User: The target is a VCBS repeat-containing protein from Chitinophagia, possibly a single domain of it. What is the site like?

Advisor: It is mostly strands, with hydrophobic and charged side chains, plus some loop residues. Every structure and binding effect here is a model prediction, not an experimental result.

User: The target sequence is: MKNCFVFGLLILVNSLVAQGYKRYDSTLKIGKAGFKIFCLNKTPDRNTLTIRPIGFKSEAREASLEIKARVLSAEIDDLNNDGFPEVIIFIEEPKGNKSLFCISSKENERMEPIFFPDIKDDMRLSKGYRGADEFRLLEGVLFRKFPVFESDTAIKAPTNKVRQILYRVIAGEQGSWKFKSFKDFDMNAEVK

The starting design, a 63-residue minibinder, is: FNFERLKNKVDDEDYEELKSLFDAFGLTDDDSEEQAIANLRKMRKDNEDVDWLIIFLRVLLRA

Computed backbone of the complex, before any changes:
Amino acid sequence: MKNCFVFGLLILVNSLVAQGYKRYDSTLKIGKAGFKIFCLNKTPDRNTLTIRPIGFKSEAREASLEIKARVLSAEIDDLNNDGFPEVIIFIEEPKGNKSLFCISSKENERMEPIFFPDIKDDMRLSKGYRGADEFRLLEGVLFRKFPVFESDTAIKAPTNKVRQILYRVIAGEQGSWKFKSFKDFDMNAEVK
Amino acid sequence: FNFERLKNKVDDEDYEELKSLFDAFGLTDDDSEEQAIANLRKMRKDNEDVDWLIIFLRVLLRA
Repeated sequence: MKNCFVFGLLILVNSLVAQGYKRYDSTLKIGKAGFKIFCLNKTPDRNTLTIRPIGFKSEAREASLEIKARVLSAEIDDLNNDGFPEVIIFIEEPKGNKSLFCISSKENERMEPIFFPDIKDDMRLSKGYRGADEFRLLEGVLFRKFPVFESDTAIKAPTNKVRQILYRVIAGEQGSWKFKSFKDFDMNAEVK
Repeated sequence: FNFERLKNKVDDEDYEELKSLFDAFGLTDDDSEEQAIANLRKMRKDNEDVDWLIIFLRVLLRA
């Protein structure tokens, strides 16, 4: 906006880089039940993520875990349709790779993880994948997109394709829950 | 909404699938995006095609 003349100040102003470590402190609820998510985000690759249940039927314990990432954001919804909330916590690893953790309230009694598969374990979905993900939670569906690269690793530029993947939570084994993709397609990046 | 904006964004197979789903659910170009989404929300929530169409209207058609 104001100062095209300050190209040289870009070297002097590293405030955008410093803002990447802001602490995350948020309380997310559906009705009276939910989660308090806290992370200091002091380093890019080692932080303590704290998750405190709110409004559970019984005293459920706060969980703390070490993560090799920073917390970016979190979103809450009833993803398994049991009438109680789940929370997705989006994280960013040091090289900018993004991923997530998801916690179920297990009928509002305790916290349990929901499995999110590593895309590299799916040869079809990961073809041309080199990170740069964007994730969103929309209408109970986890939306993921990333630029698609050529198979030849000597080619550094992405193709004109962006892969879109939709995931939903489904029942796993032994009463567990997991994300499973149900739709994927590529879109041209240059058409708007 | 403007369904033709898809012709250059997806391949022909995906375009025909979306067109077929729009027709199957009675969605027309005369509806606003908001009206189309409201109509889809009245349908069963466990239908993957309904979920896809809602995401499409909110995100993908605008991109």

How do they meet?

Advisor: The binder's helix 4 lies across the target's L138, V141, F143, L166 and F185, while the end of helix 1 meets the target's M187 and N188. Each variant changes the parent, meaning the best design so far.

User: The binder's E48, in helix 4, rests against the target's F182. What does E48M do?

Advisor: It underperforms in silico, and the model cannot place it reliably. Methionine could suit an aromatic neighbor, but the target's R168 is nearby and may favor an acid.

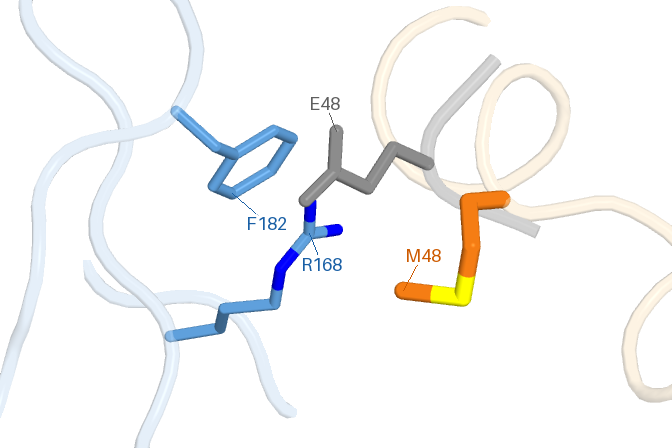
E48M beside the target's R168 and F182, with the old side chain gray, the new one orange and target residues blue. Only one of the repeated predictions is pictured each time, with dashes for its possible hydrogen bonds; the text goes by what most predictions agree on, which may be fewer bonds.

User: E17, in the binder's helix 2, forms a salt bridge with the target's K183. What about E17R?

Advisor: The predicted effect is negative, with no dependable binding mode. Reversing the charge probably turns attraction to that lysine into repulsion.

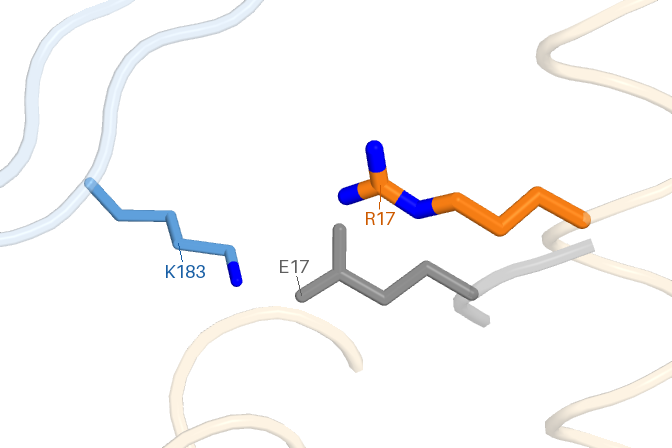
E17R with the target's K183.

User: I54, in helix 4, leans on the target's E139. How does I54R fare?

Advisor: It scores below the parent, and its placement is uncertain. Arginine might pair with glutamate, but the binder's R41 and R58 already do, so another positive charge may crowd them.

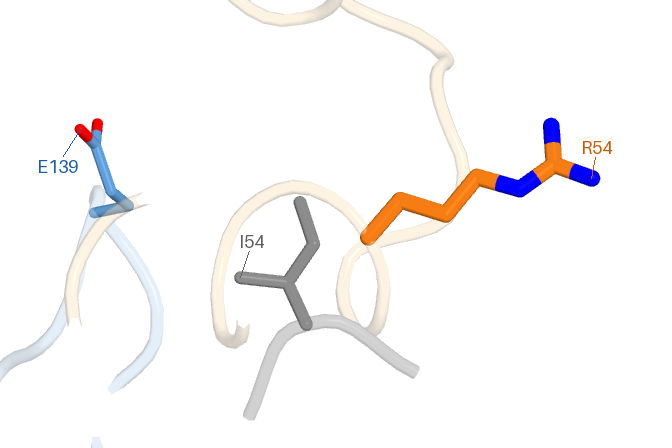
I54R with the target's E139.

User: Consider N2K/E48D/D51S. N2 makes no lasting contact, E48 touches the target's F182, and D51, in helix 4, touches its V141 and F182 and pairs with its R168.

Advisor: This variant outperforms in silico and becomes the parent. D48 takes over the salt bridge to R168, S51 hydrogen-bonds to that arginine, and both touch F182. The binder's K2 stays unengaged, and its I55 loses contact with the target's E139. A short acid and a small hydroxyl may fit around R168 better, though no replacement is isolated.

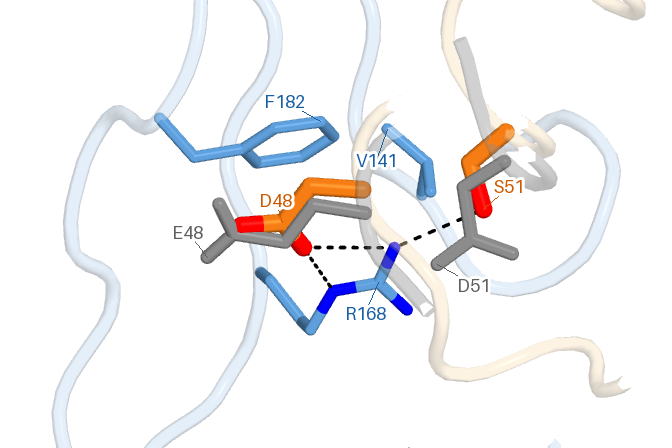
D51S and E48D with the target's V141, R168 and F182.

User: What of D46N/D48Y/R58Q? The loop residue D46 grazes the target's R168, and D48 pairs with it and touches F182. R58, in helix 4, pairs with the target's E139 but sits near its like-charged R136.

Advisor: The variant scores far below the parent, without a trustworthy pose. Removing the charges behind the R168 and E139 bridges plausibly outweighs any relief of repulsion.

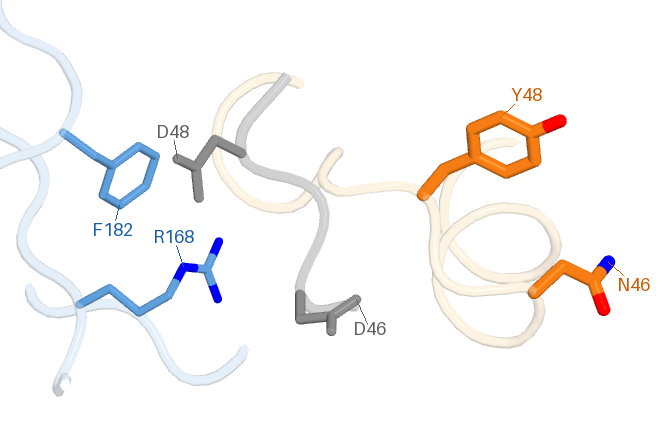
D48Y and D46N, laid onto the parent's pose, with the target's R168 and F182.

User: D49, in helix 4, has no stable contact with the target. What happens with D49G?

Advisor: The predicted effect is strongly negative, and no reliable complex emerges. Contacts do not explain this. Glycine's flexibility may destabilize the helix that carries much of the interface.

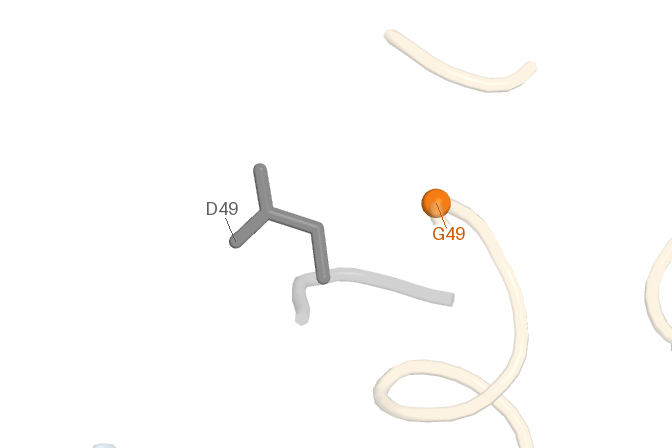
D49G laid onto the parent's pose, with no target residue close enough to draw.

User: R62, late in helix 4, also lacks a stable contact. And R62E?

Advisor: It outperforms by a wide margin in silico and is carried forward. E62 forms a salt bridge with the target's R136. The acid likely complements a positive spot that arginine could not use.

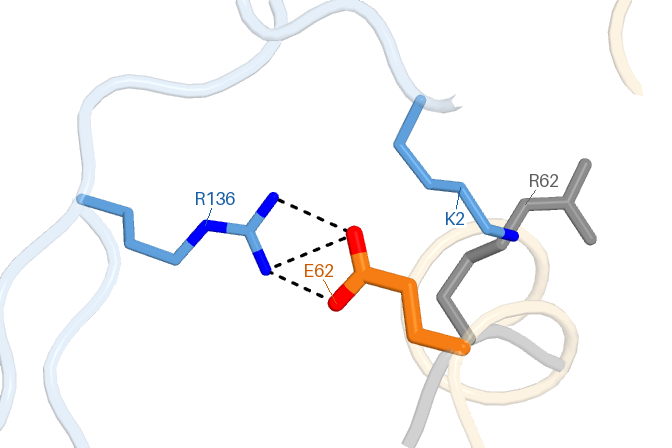
R62E with the target's K2 and R136.

User: In R41Q/S51Y/E62D, helix 3's R41 pairs with the target's E139, S51 hydrogen-bonds to its R168, and E62 pairs with its R136. What is the result?

Advisor: It scores far below the parent and cannot be placed with confidence. Glutamine lacks the charge, tyrosine may be too bulky, and aspartate may fall short of R136. Their shares cannot be separated.

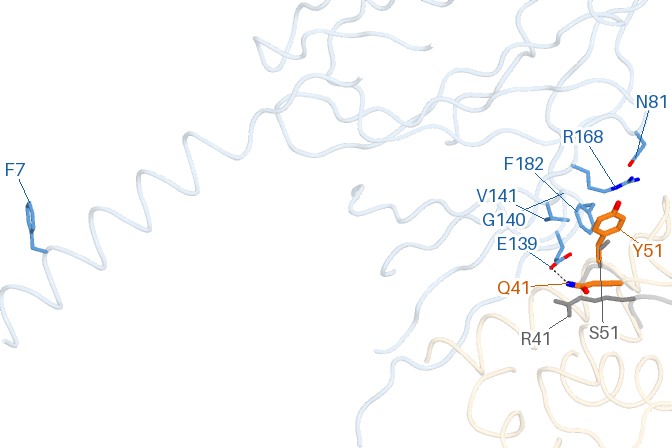
S51Y and R41Q with target residues including E139, V141, R168 and F182.

User: How about R41S/I54V/V59A? R41 and I54 both meet the target's E139, and V59, in helix 4, sits against its F143.

Advisor: It underperforms heavily in silico, with no settled pose. Every side chain shrinks, probably costing both a charge pair and close packing.

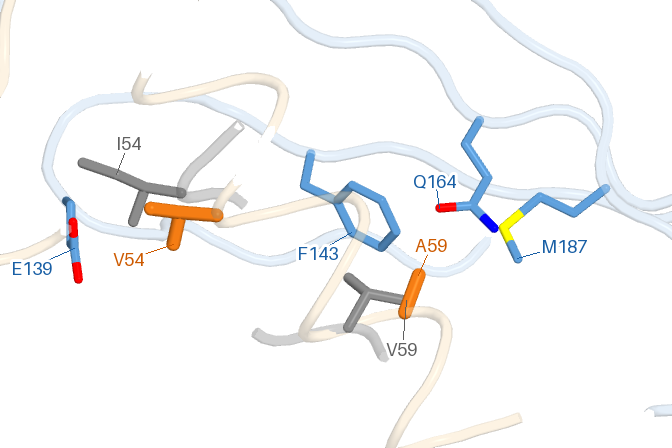
V59A and I54V with the target's E139, F143, Q164 and M187.

User: Take R41F/K45R/D48S. R41 pairs with the target's E139, the loop residue K45 brushes its R168, and D48 meets its R168 and F182.

Advisor: The predicted effect is strongly negative, and the arrangement is uncertain. K45R preserves charge, so losing the charged partners of E139 and R168 is the likelier explanation.

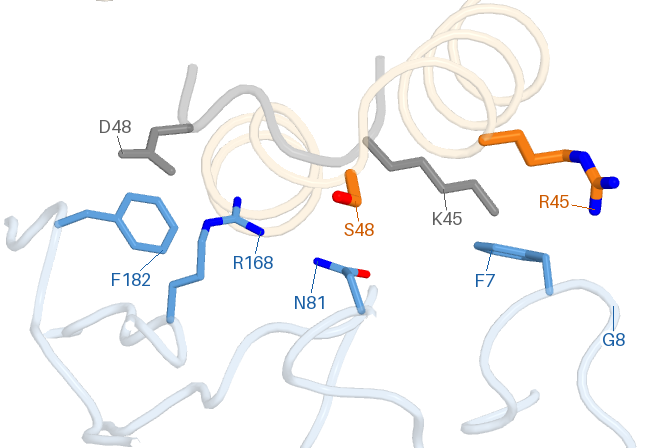
D48S and K45R, laid onto the parent's pose, with target residues including N81, R168 and F182.

User: What does V10Y/F56M/E62D/A63F do? The loop residue V10 skims the target's D186 and M187, and helix 4's F56 lies on its F185 and M187. E62 pairs with its R136, and the terminal A63 just reaches its E190.

Advisor: It scores far below the parent. Y10 settles against F185 and M187, while the binder's D11 gains a bridge to the target's K161 and its L60 meets M187. But M56 keeps only F185, and neither D62 nor F63 holds a contact. The lost R136 bridge may matter, suggesting that position 62 needs glutamate's reach.

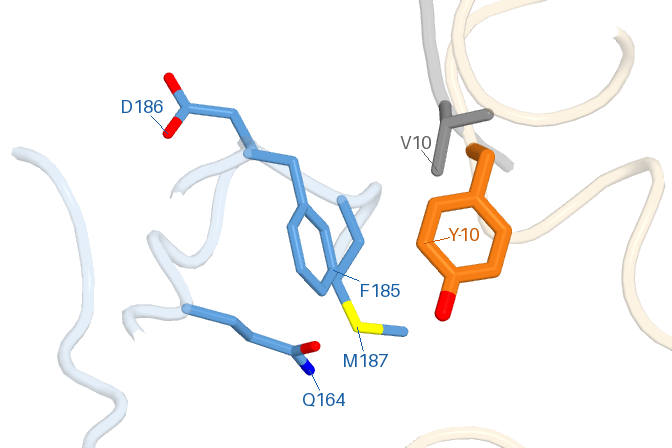
V10Y with the target's Q164, F185, D186 and M187.

User: And K9L/F25Y/W52F/A63M? K9, in helix 1, touches the target's M187 and shares a backbone hydrogen bond with its N188. F25, in helix 2, is unengaged. W52, in helix 4, covers the target's L166, K183 and F185, and A63 grazes its E190.

Advisor: The predicted effect is positive, making this the new parent. L9 keeps the backbone bond, and both L9 and M63 nestle against M187 and E190. F52 retains tryptophan's partners, and Y25 stays unengaged. The binder's R5 also gains a bridge to E190, and its V59 reaches M187. Fuller hydrophobic cover around M187 may explain the gain, but the credit belongs to the set.

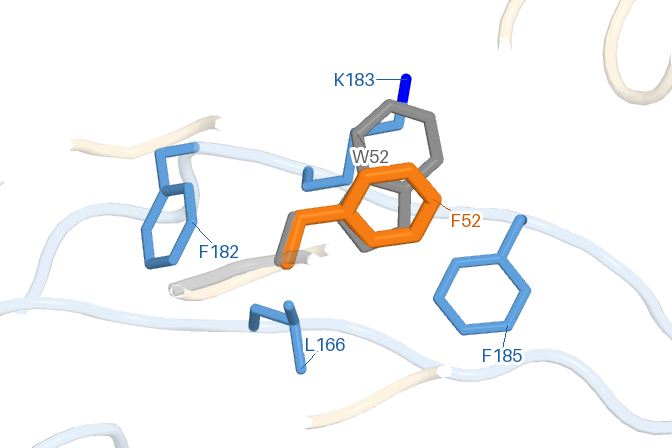
W52F with the target's L166, F182, K183 and F185.

User: What about R5K/D14E/D48E/F56W? Helix 1's R5 pairs with the target's E190, and helix 2's D14 brushes its F185 and D186. D48 meets its R168 and F182, and F56 its F185 and M187.

Advisor: It underperforms sharply in silico. E14 reaches F185, E48 keeps both partners, and the binder's D11 pairs with the target's K161. However, K5 loses E190 and W56 loses F185. The binder's L9, S51 and V59 also let go of E190, R168 and M187, respectively. Even conservative replacements seem able to disturb the fit together.

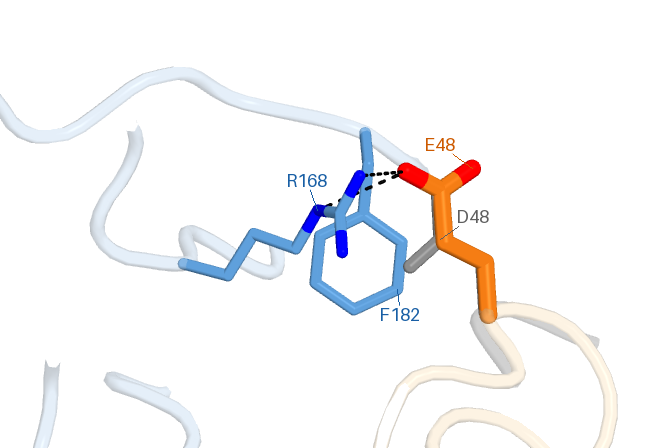
D48E with the target's R168 and F182.

User: In L9H/D48F/F56L, L9 meets the target's M187, N188 and E190, D48 its R168 and F182, and F56 its F185 and M187. How does that score?

Advisor: It scores far below the parent. H9 adds a hydrogen bond to N188's backbone and trades E190 for the target's V191. F48 lies against the target's V141, R168 and F182 without a salt bridge, and L56 keeps only F185. The binder's R5 and M63 lose E190, and its S51 loses R168. The new packing apparently cannot offset these losses.

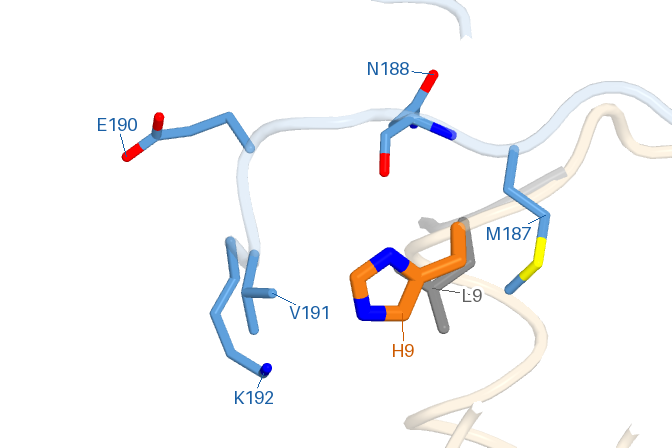
L9H with the target's M187, N188, E190, V191 and K192.

User: Consider D46R/S51A/I55T/V59A. D46 skims the target's N81 and R168, and S51 hydrogen-bonds to R168. Helix 4's I55 contacts the target's L138, E139, V141, F143 and L166, and V59 its F143 and M187.

Advisor: The predicted effect is strongly negative. R46 makes only glancing contacts, A51 touches the target's F182 but cannot hydrogen-bond, T55 keeps just F143 and L166, and A59 just M187. The binder's I54 and R58 also lose E139. Smaller side chains probably leave the hydrophobic center underfilled.

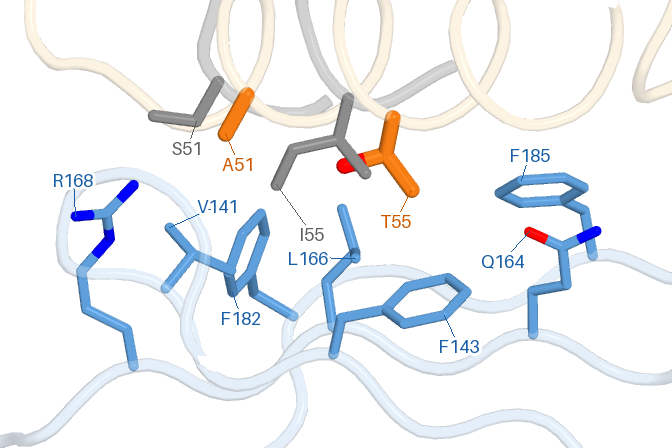
I55T and S51A with target residues including V141, F143, L166, R168 and F182.

User: How does R5W/N8D/F52I/M63I fare? R5 pairs with the target's E190, and helix 1's N8 has a backbone hydrogen bond with its N188. F52 covers its L166, K183 and F185, and M63 its M187 and E190.

Advisor: It underperforms by a large margin in silico. D8 keeps the bond, but W5 and I63 disengage, and I52 touches the target's F182 and K183, leaving L166 and F185. The binder's L9 shifts from E190 to the target's V191, its V10 gains M187, and its I55 loses E139. Losing the aromatic ring and the hold on E190 may both contribute.

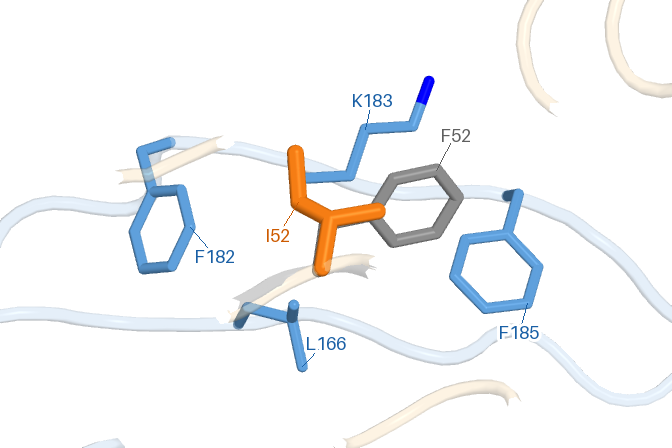
F52I with the target's L166, F182, K183 and F185.

User: D11, in a binder loop, has no lasting contact in the parent. What does D11S do?

Advisor: It scores about level with the parent, which stays. S11 only grazes the target's D186, presumably too lightly to matter.

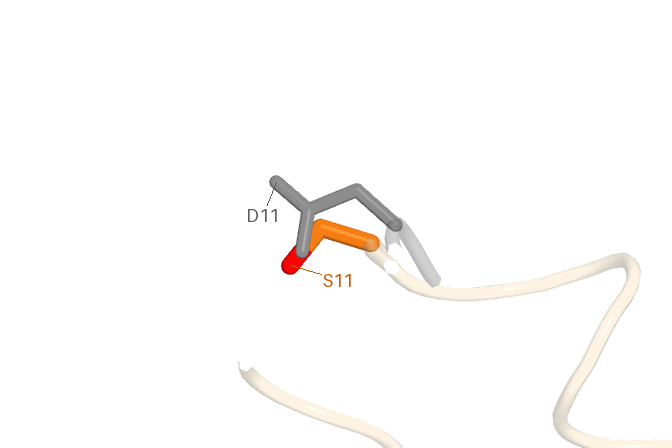
D11S, with no target residue close enough to draw.

User: E16, in helix 2, is likewise unengaged. And E16Q?

Advisor: The predicted effect is neutral, so the parent stays. Q16 finds no partner either, suggesting that this charge contributes little.

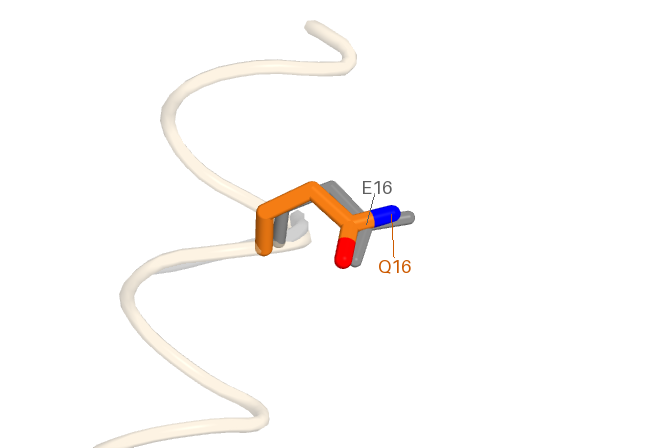
E16Q, with no target residue close enough to draw.

User: Which design is best overall?

Advisor: The one carrying N2K/K9L/F25Y/E48D/D51S/W52F/R62E/A63M, which scores far above the start and has a confidently predicted interface. Its sequence is: FKFERLKNLVDDEDYEELKSLFDAYGLTDDDSEEQAIANLRKMRKDNDDVSFLIIFLRVLLEM

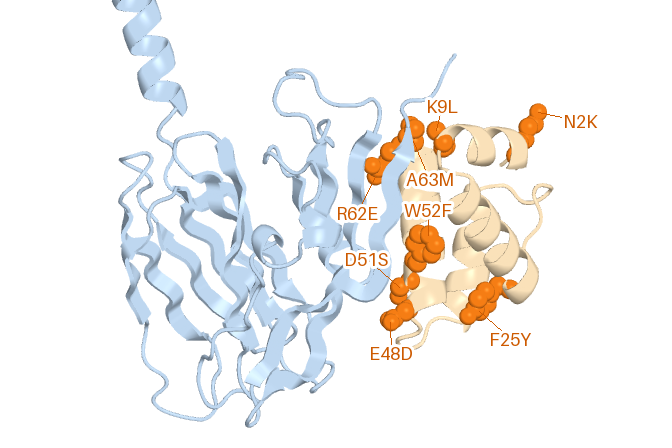
The final complex, target pale blue and binder pale orange, with side chains that differ from the start as orange spheres.

User: What does this target want from a binder?

Advisor: The predictions favor a well-filled hydrophobic center. The binder's F52, I55, F56 and V59 cover the target's strands around F143, L166 and F185, while its L9 and M63 enclose the target's M187. Binder positions 8 and 9 hydrogen-bond to the target's N188 through the backbone.

Around that center, they favor complementary charges: the binder's E62 for the target's R136, E17 for K183, D48 with a small hydroxyl at 51 for R168, R41 and R58 for E139, and R5 for E190. Single replacements support the acids at 17, 48 and 62, whereas most other preferences rest on combined changes.

They disfavor removing those charges, shortening E62, shrinking the central side chains, arginine at binder position 54, and glycine at 49, even though that position makes no stable contact with the target.